The starting design is a 91-residue helical minibinder directed at a YraN family protein from Eubacterium. Each verdict on binding is a prediction drawn from a modeled interface, and the structures too are computed rather than measured.

Target: MNRRNIGSLYEEIAVNYLKDNNYTIIEQNFRCKAGEIDIIAFKDGILRFVEVKYRKDTKYGYAVSAVTDHKKHRLEKAAMWYLNIHSEFQEMQCSFDVIAIQGDNVEYIFNSFSSF

Starting design: SLKEKFKSLLKLVKKVVAHESENSGDIDPSTVSFVYSVMDKVDNSEDFEKLSAEELFSFMKEIYERLKDNPRVGDMVTYVYNRMKSLIESQ

A model of the two together, with the target as the first chain:
């Protein structure tokens, strides 16, 4: 059993969800000076920059918390950095997706940032 | 150049195969070994200089045939195969 903090556990849950749904995992925990990306995955010809969010389980169920403008900006900058150093992705479509984990529930939200 | 584009695409294939083999081991070991042997040639400047774009595509075709049905890497492998095929056919 890997020794990980709570955030790493939720990222592992998200990775397993992606693998079970036939996503290709390209990279995890990419960090640069501009920001960080939890998971970089690929499916259906789209390079997917995935943010993992954990929500406190509630009786009434809350909507997925909006990603703050600051965090969205940092994620976008990190993705731009990643694409600049990885020419192999030069012609791929990209999306910014969210995996929200609440208790035992995992929800995948496509293109969470691209249509605002 | 076409050959440099193929090198970049093959590096992507190695990256996803390495990640999958390290985390699950569901890829047949001889296939992992083949992918690494291809990349050893690609990363060695003398070996790479001797390779043609068509030979690089042949390597990718073999990788595709071995991995196209893998539930985690097959999609990426198929994408790269089709991309290289399209680039060769447009020459």
């Amino acid at each position: 059993m890997n020794r990980r903090n709570i955030g790493s556990l939720y990222e592992e849950i998200a990775v397993n969800y992606l693998k079970d749904n036939n996503y290709t995992i390209i990279e995890q925990n990419f960090r640069c000076k501009a920001g960080e990306i939890d998971i970089i995955a690929f499916k259906d010809g789209i390079l997917r920059f995935v943010e993992v969010k954990y929500r406190k389980d509630t009786k009434y169920g809350y909507a997925v918390s909006a990603v703050t403008d600051h965090k969205k900006h940092r994620l976008e900058k990190a993705a731009m950095w990643y694409l600049n150093i990885h020419s192999e992705f030069q012609e791929m479509q990209c999306s910014f997706d969210v995996i929200a984990i609440q208790g035992d529930n995992v929800e995948y939200i496509f293109n969470s940032f691209s249509s605002f | 150049s076409l050959k440099e584009k193929f090198k970049s695409l093959l590096k992507l294939v190695k990256k996803v195969v390495a990640h999958e083999s390290e985390n699950s081991g569901d890829i047949d070991p001889s296939t992992v070994s083949f992918v690494y042997s291809v990349m050893d040639k690609v990363d060695n400047s003398e070996d790479f200089e001797k390779l043609s774009a068509e030979e690089l595509f042949s390597f990718m075709k073999e990788i595709y045939e071995r991995l196209k049905d893998n539930p985690r890497v097959g999609d990426m492998v198929t994408y790269v195969y089709n991309r290289m095929k399209s680039l060769i056919e447009s020459q």

The binder engages through helix 1, helix 5 and the loop preceding helix 5. Helix 1 runs from target Glu88 and Phe89 across the strand spanning target Thr24 to Gln28. The loop meets target Lys19 and Thr24, and helix 5 covers target Phe42 and Met92. Below, residues belong to the binder unless assigned to the target.

The first step is L9I/R72D/D75E. Leu9 grazes target Glu88, Arg72 lies against target Lys19, and Asp75 touches target Phe42 and hydrogen-bonds to the backbone of target Asp44. The variant's predicted affinity decreases. Ile9 and Asp72 give up those side-chain contacts, while Glu75 keeps its partners. The lost packing may outweigh a new salt bridge between Glu20 and target Lys19.

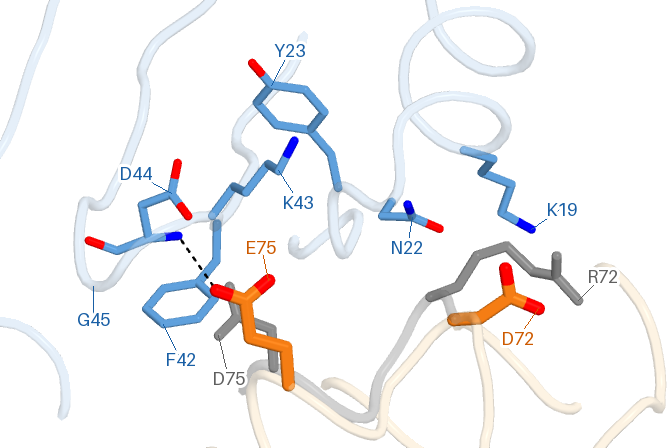
D75E and R72D near target Lys19, Phe42 and Asp44, with old side chains gray, new ones orange and target residues blue. Throughout, dashed lines are the polar contacts of just the one model drawn; a bond that most other predictions lack is treated as absent in the text.

L9P/R72E/V73A changes Leu9 and Arg72 again, along with Val73, which brushes target Thr24. The variant shows reduced binding in the model, and no reliable pose emerges. Proline lacks the amide hydrogen that a helix needs, so Pro9 may disturb helix 1.

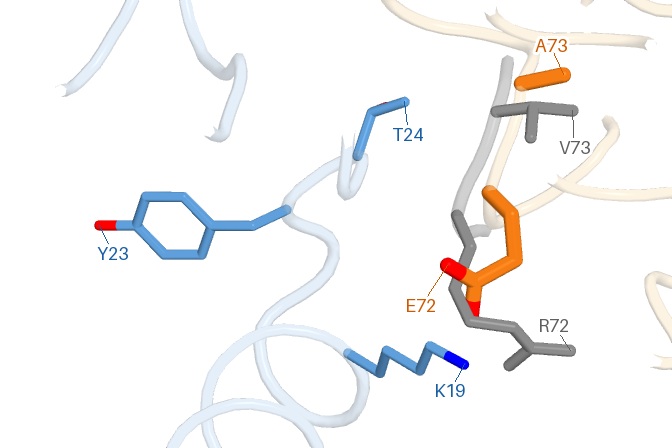
R72E and V73A near target Lys19, Tyr23 and Thr24.

R72Y/D75S replaces the residues facing target Lys19 and Asp44. Per the model, it probably lowers affinity. The binder's placement is uncertain, so contacts cannot explain the result, though serine may be too short to reach the backbone as Asp75 does.

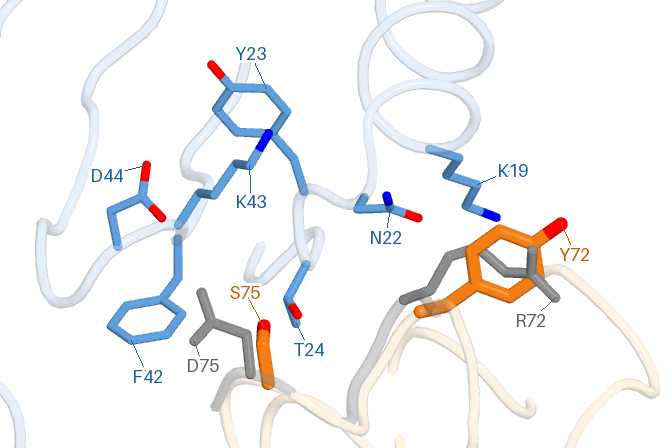
R72Y and D75S near target Lys19, Thr24 and Asp44.

L9V/K15G/D75K alters Leu9, Asp75 and Lys15, which rests on target Ile26 and forms a salt bridge with target Glu27. The predicted verdict is severe impairment, without a dependable pose. Glycine removes the side chain behind both Lys15 contacts and tends to weaken helices, which may account for part of the loss.

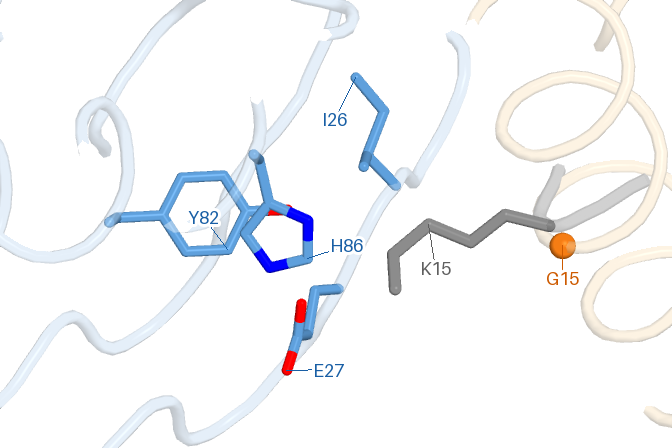
K15G near target Ile26 and Glu27, with the variant laid onto the earlier design's pose.

V73Y/M76W enlarges Val73, beside target Thr24, and Met76, which sits on target Thr24, Phe42 and Met92. The pair renders the modeled binder about as sticky as before. Tyr73 settles against target Thr24, and Trp76 trades target Met92 for Ile26 and Phe89. Meanwhile, Lys15 leaves target Ile26 and Arg83 loses its salt bridge to target Glu91, so gains and losses may cancel. The starting design remains the best design so far.

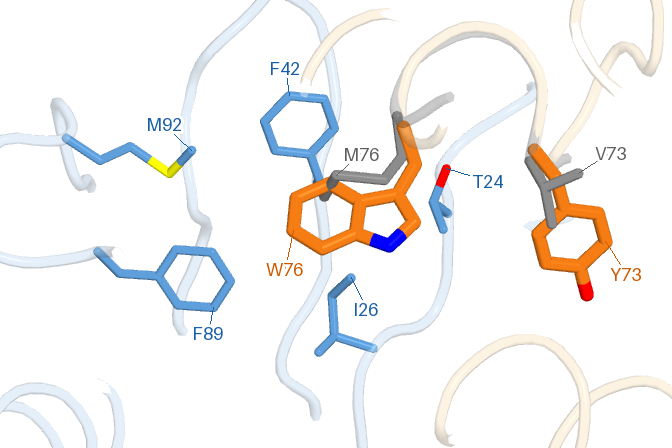
M76W and V73Y near target Thr24, Ile26, Phe42, Phe89 and Met92.

L9R/M76G/Y79F changes Leu9 together with Met76 and Tyr79, which both cover target Phe42 and Met92. This binder is predicted to grip the target far worse, and its pose is unresolved. Glycine at 76 would leave hydrophobic surface uncovered, a plausible but unisolated cause.

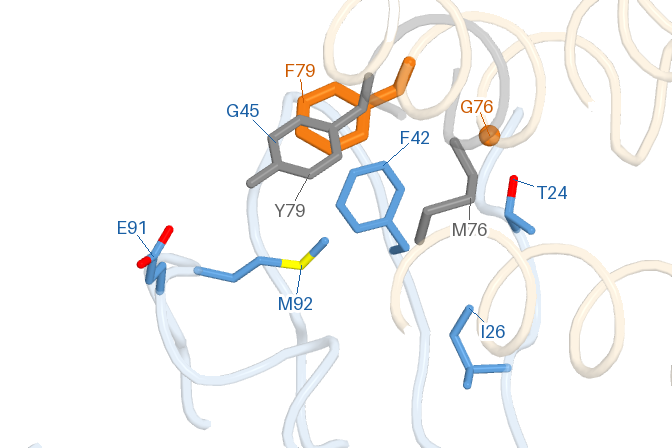
Y79F and M76G near target Thr24, Phe42 and Met92.

L12Y/N23R modifies helix 1, where Leu12 contacts target Glu88 and Phe89 and Asn23 skims target Lys19. Computed affinity decreases, and the model cannot place the binder with confidence. Tyrosine may crowd the interface, and arginine would bring positive charge near the target lysine.

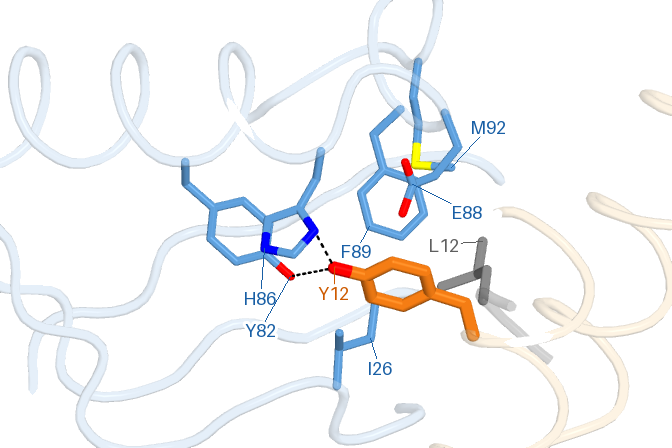
L12Y near target Ile26, Glu88 and Phe89.

L12A/V16A/N23L changes the same two positions plus Val16, which lies on target Thr24. The variant shows greatly improved predicted binding. Ala12 retains both leucine contacts, Ala16 lightly touches target Thr24, Ile25 and Ile26, and Leu23 grazes target Val15, Lys19, Ile25 and Gln28. Lys11, Lys15 and His19 gain contacts with target Glu88, Phe89 and Ile26, respectively. Smaller, helix-favoring side chains probably let helix 1 seat more closely, although no single mutation can be credited. All three are carried forward in the best design so far.

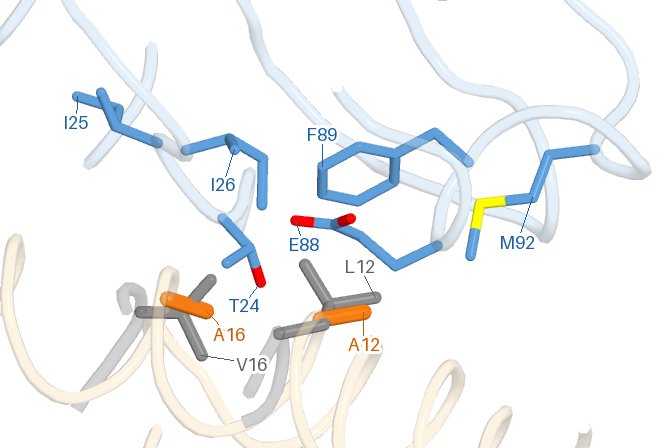
L12A and V16A near target Thr24, Ile25, Ile26, Glu88 and Phe89.

K15M/R72P/V73T replaces Lys15, now touching target Ile26, Glu27 and Phe89, and two loop residues beside target Thr24, to which the Arg72 backbone is hydrogen-bonded. Per the model, this probably lowers affinity sharply. The pose shifts, Met15 keeps only target Phe89, and neither loop residue holds a stable contact. Methionine cannot form the salt bridge and proline cannot donate a backbone hydrogen bond, so two anchors may be lost together.

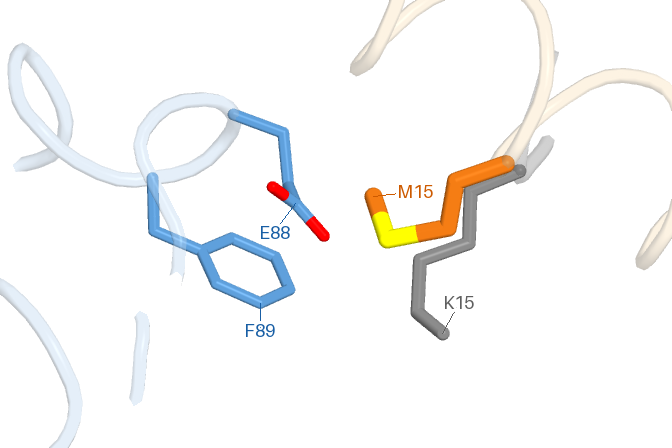
K15M near target Glu88 and Phe89, with the old binder laid onto the new pose.

A16L/D75E lengthens Ala16, over the target strand, and Asp75, which now touches target Lys43 while bonding to the Asp44 backbone. The expected verdict is a large impairment. Glu75 adds a hydrogen bond to the backbone of target Gly45, and Leu16 presses on target Thr24, but Lys11 and Lys15 lose their recently gained contacts. Leucine may prop helix 1 away from the target.

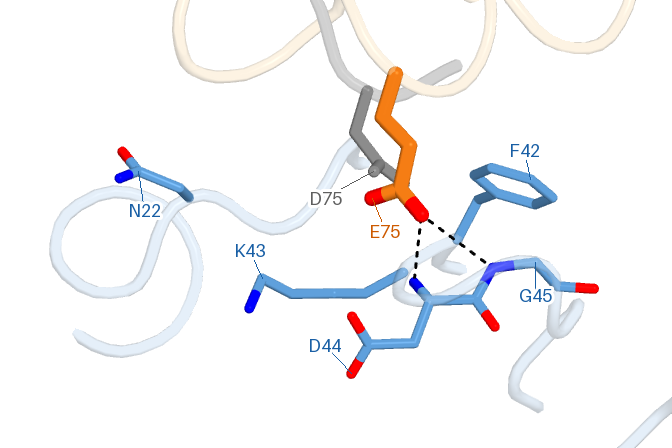
D75E near target Phe42, Lys43, Asp44 and Gly45.

P71Q/R83Y exchanges Pro71, in marginal contact with target Asn22, and Arg83, the salt-bridge partner of target Glu91. This renders the modeled binder less sticky. Gln71 adds no contact and Tyr83 only brushes the glutamate, so the missing charge pair is a likely contributor.

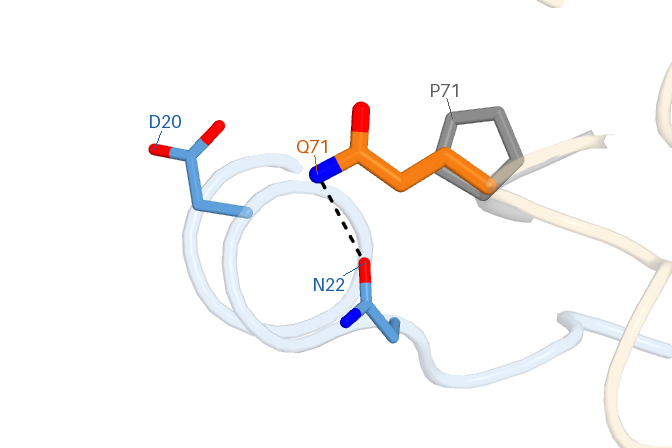
P71Q near target Asp20 and Asn22.

H19I/L23G/M76A alters three residues along the target strand. His19 spans target Ile25 to Gln28 and hydrogen-bonds to the latter, Leu23 grazes target Ile25, and Met76 covers target Thr24, Ile26 and Phe42. The predicted grip is much worse, with no trustworthy pose. Isoleucine offers no side-chain hydrogen bond, and the two truncations presumably sacrifice hydrophobic contact.

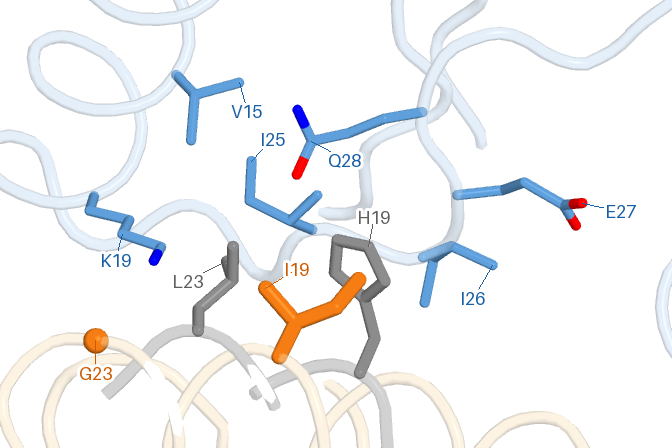
H19I and L23G near target Val15, Lys19, Ile25 and Gln28.

D75Y/M76W puts aromatic rings in place of Asp75, at target Asp44, and Met76, at target Phe42. Predicted affinity falls steeply. Trp76 extends to target Phe89 and Met92, but Tyr75 loses the hydrogen bond, and helix 1 sheds contacts with target Glu88 and Ile26. Since Trp76 was tolerated earlier, suspicion falls on Tyr75, although the more closely seated helix may also leave less room for tryptophan.

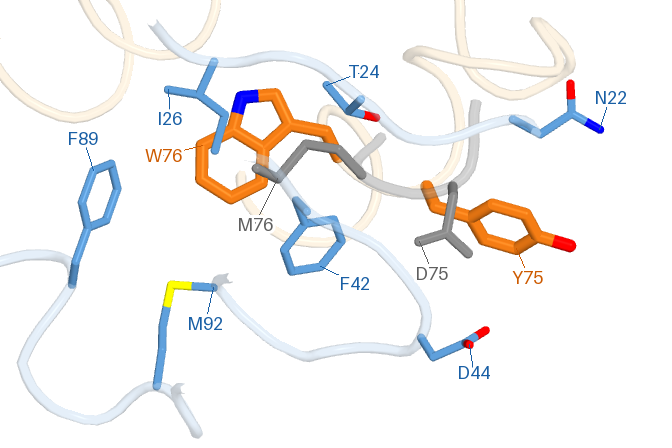
M76W and D75Y near target Ile26, Phe42, Asp44, Phe89 and Met92.

D75H/Y79F changes Asp75 and also Tyr79, which lies against target Phe42, Gly45 and Met92. The variant shows strongly reduced binding in the model and no settled pose. Removing either the aspartate's hydrogen-bonding carboxylate or the tyrosine's hydroxyl could be responsible.

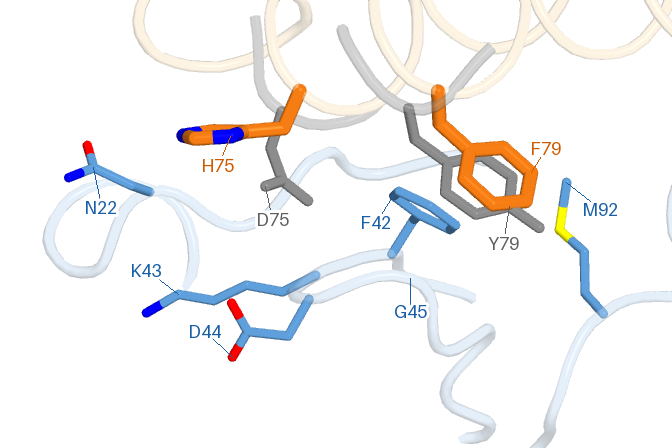
Y79F and D75H near target Phe42, Asp44, Gly45 and Met92.

A16K/R72H replaces Ala16, facing target Thr24 to Ile26, and Arg72, next to target Lys19. Per the model, affinity probably drops substantially. The pose is uncertain, but a long, charged side chain at 16 would plausibly fit poorly where alanine lies close to the strand.

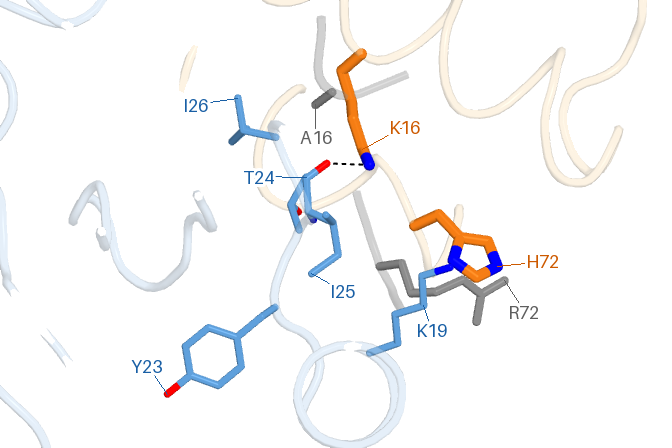
R72H and A16K near target Lys19, Thr24, Ile25 and Ile26.

A12K/D75S/R83K changes the residues meeting target Glu88 and Phe89, Asp44, and Glu91, respectively. The computed verdict is major impairment. Lys12 bonds to the backbone of target Glu88 and reaches target Met92, but Ser75 switches its hydrogen bond to target Thr24, and Lys83 makes no lasting contact. Lysine keeps arginine's charge yet may lack the reach or geometry for the salt bridge.

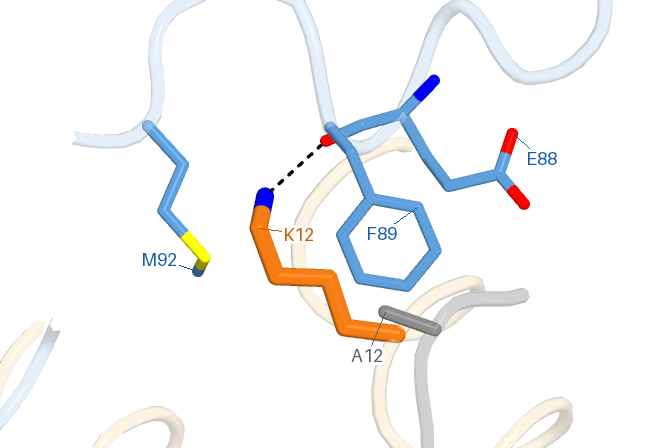
A12K near target Glu88, Phe89 and Met92.

H19N/R72Y replaces His19, hydrogen-bonded to target Gln28, and Arg72, whose positive charge lies near that of target Lys19. The pair renders the binder stickier in the model. Asn19 bonds to the backbone of target Ile25 and touches target Ile26. Tyr72 lies against target Lys19 without charge repulsion and retains a backbone hydrogen bond to target Thr24. Glu20 now pairs with that lysine, Leu23 settles on target Ile25, and the Pro71 backbone bonds to target Asn22. Both mutations join the best design so far. The earlier loss with R72Y may therefore reflect its partner D75S or the different helix 1.

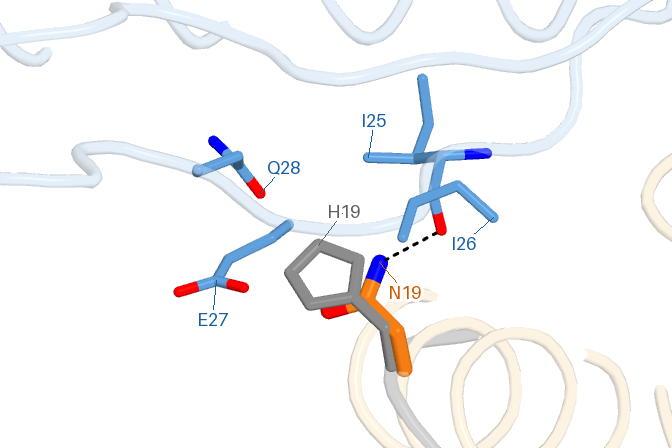
H19N near target Ile25, Ile26, Glu27 and Gln28.

G74K/T78V changes two helix 5 residues that have no persistent target contact. The binder is predicted to grip about the same. Neither new side chain engages the target, which probably explains the indifference, and the pair is not kept.

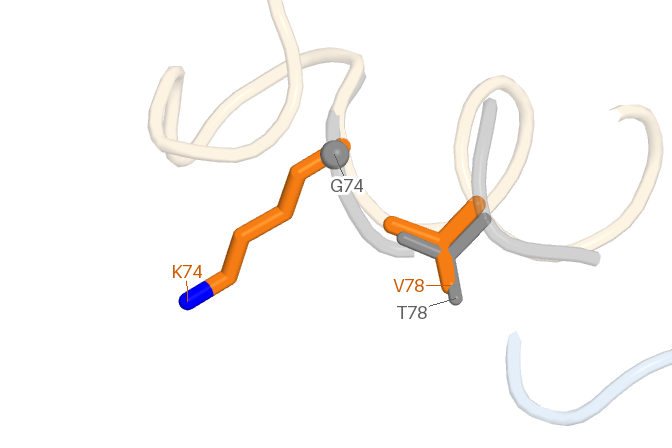
G74K and T78V, with no target residue close enough to be drawn.

S8K/G74K/V80A alters Ser8, against target Glu88, and the noncontacting Gly74 and Val80. Predicted affinity is maintained. Lys8 and Lys5 form salt bridges with target Glu91, while Pro71 loses its hydrogen bond and Met76 leaves target Ile26. These changes may offset one another, and exposed salt bridges often add little. The mutations are not retained.

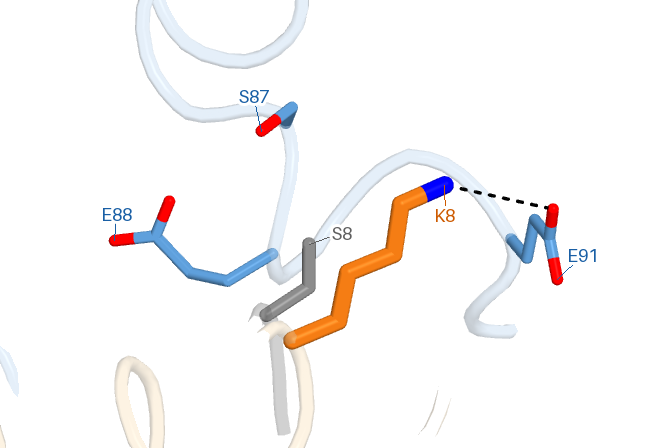
S8K near target Ser87, Glu88 and Glu91.

The best design overall carries L12A/V16A/H19N/N23L/R72Y. It has a confidently modeled interface and is predicted to bind far better than the starting design.

Final design: SLKEKFKSLLKAVKKAVANESELSGDIDPSTVSFVYSVMDKVDNSEDFEKLSAEELFSFMKEIYERLKDNPYVGDMVTYVYNRMKSLIESQ

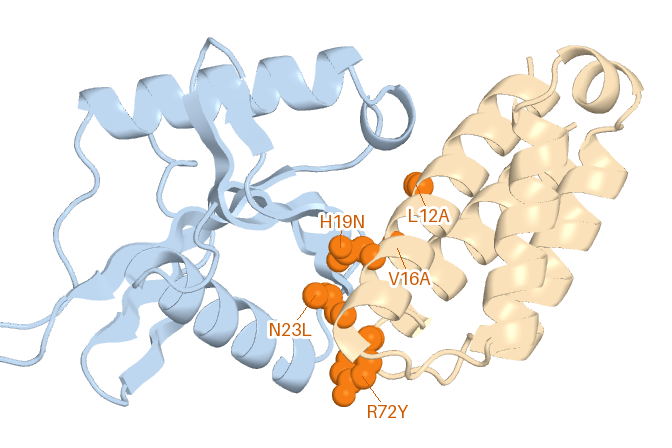
The final complex, with the target pale blue, the binder pale orange and side chains that differ from the start as orange spheres.

Because every step combines mutations, preferences at single positions remain inferences. The predictions favor a closely seated helix 1, with alanine at 12 and 16 and leucine at 23 against target Ile25. They favor backbone hydrogen bonds along the target strand, from Asn19 to target Ile25 and from the main chain at 72 to target Thr24, with a neutral aromatic side chain at 72 beside target Lys19. Met76 and Tyr79 supply hydrophobic cover for target Phe42 and its surroundings, while Lys15, Glu20 and Arg83 pair with target Glu27, Lys19 and Glu91. Asp75 is best kept despite the nearby charge of target Asp44, since every variant replacing it is predicted to bind worse. The predictions argue against bulk at 12 or 16, truncation at 76, proline at 72, and glycine or proline at the helix 1 positions where they were tried.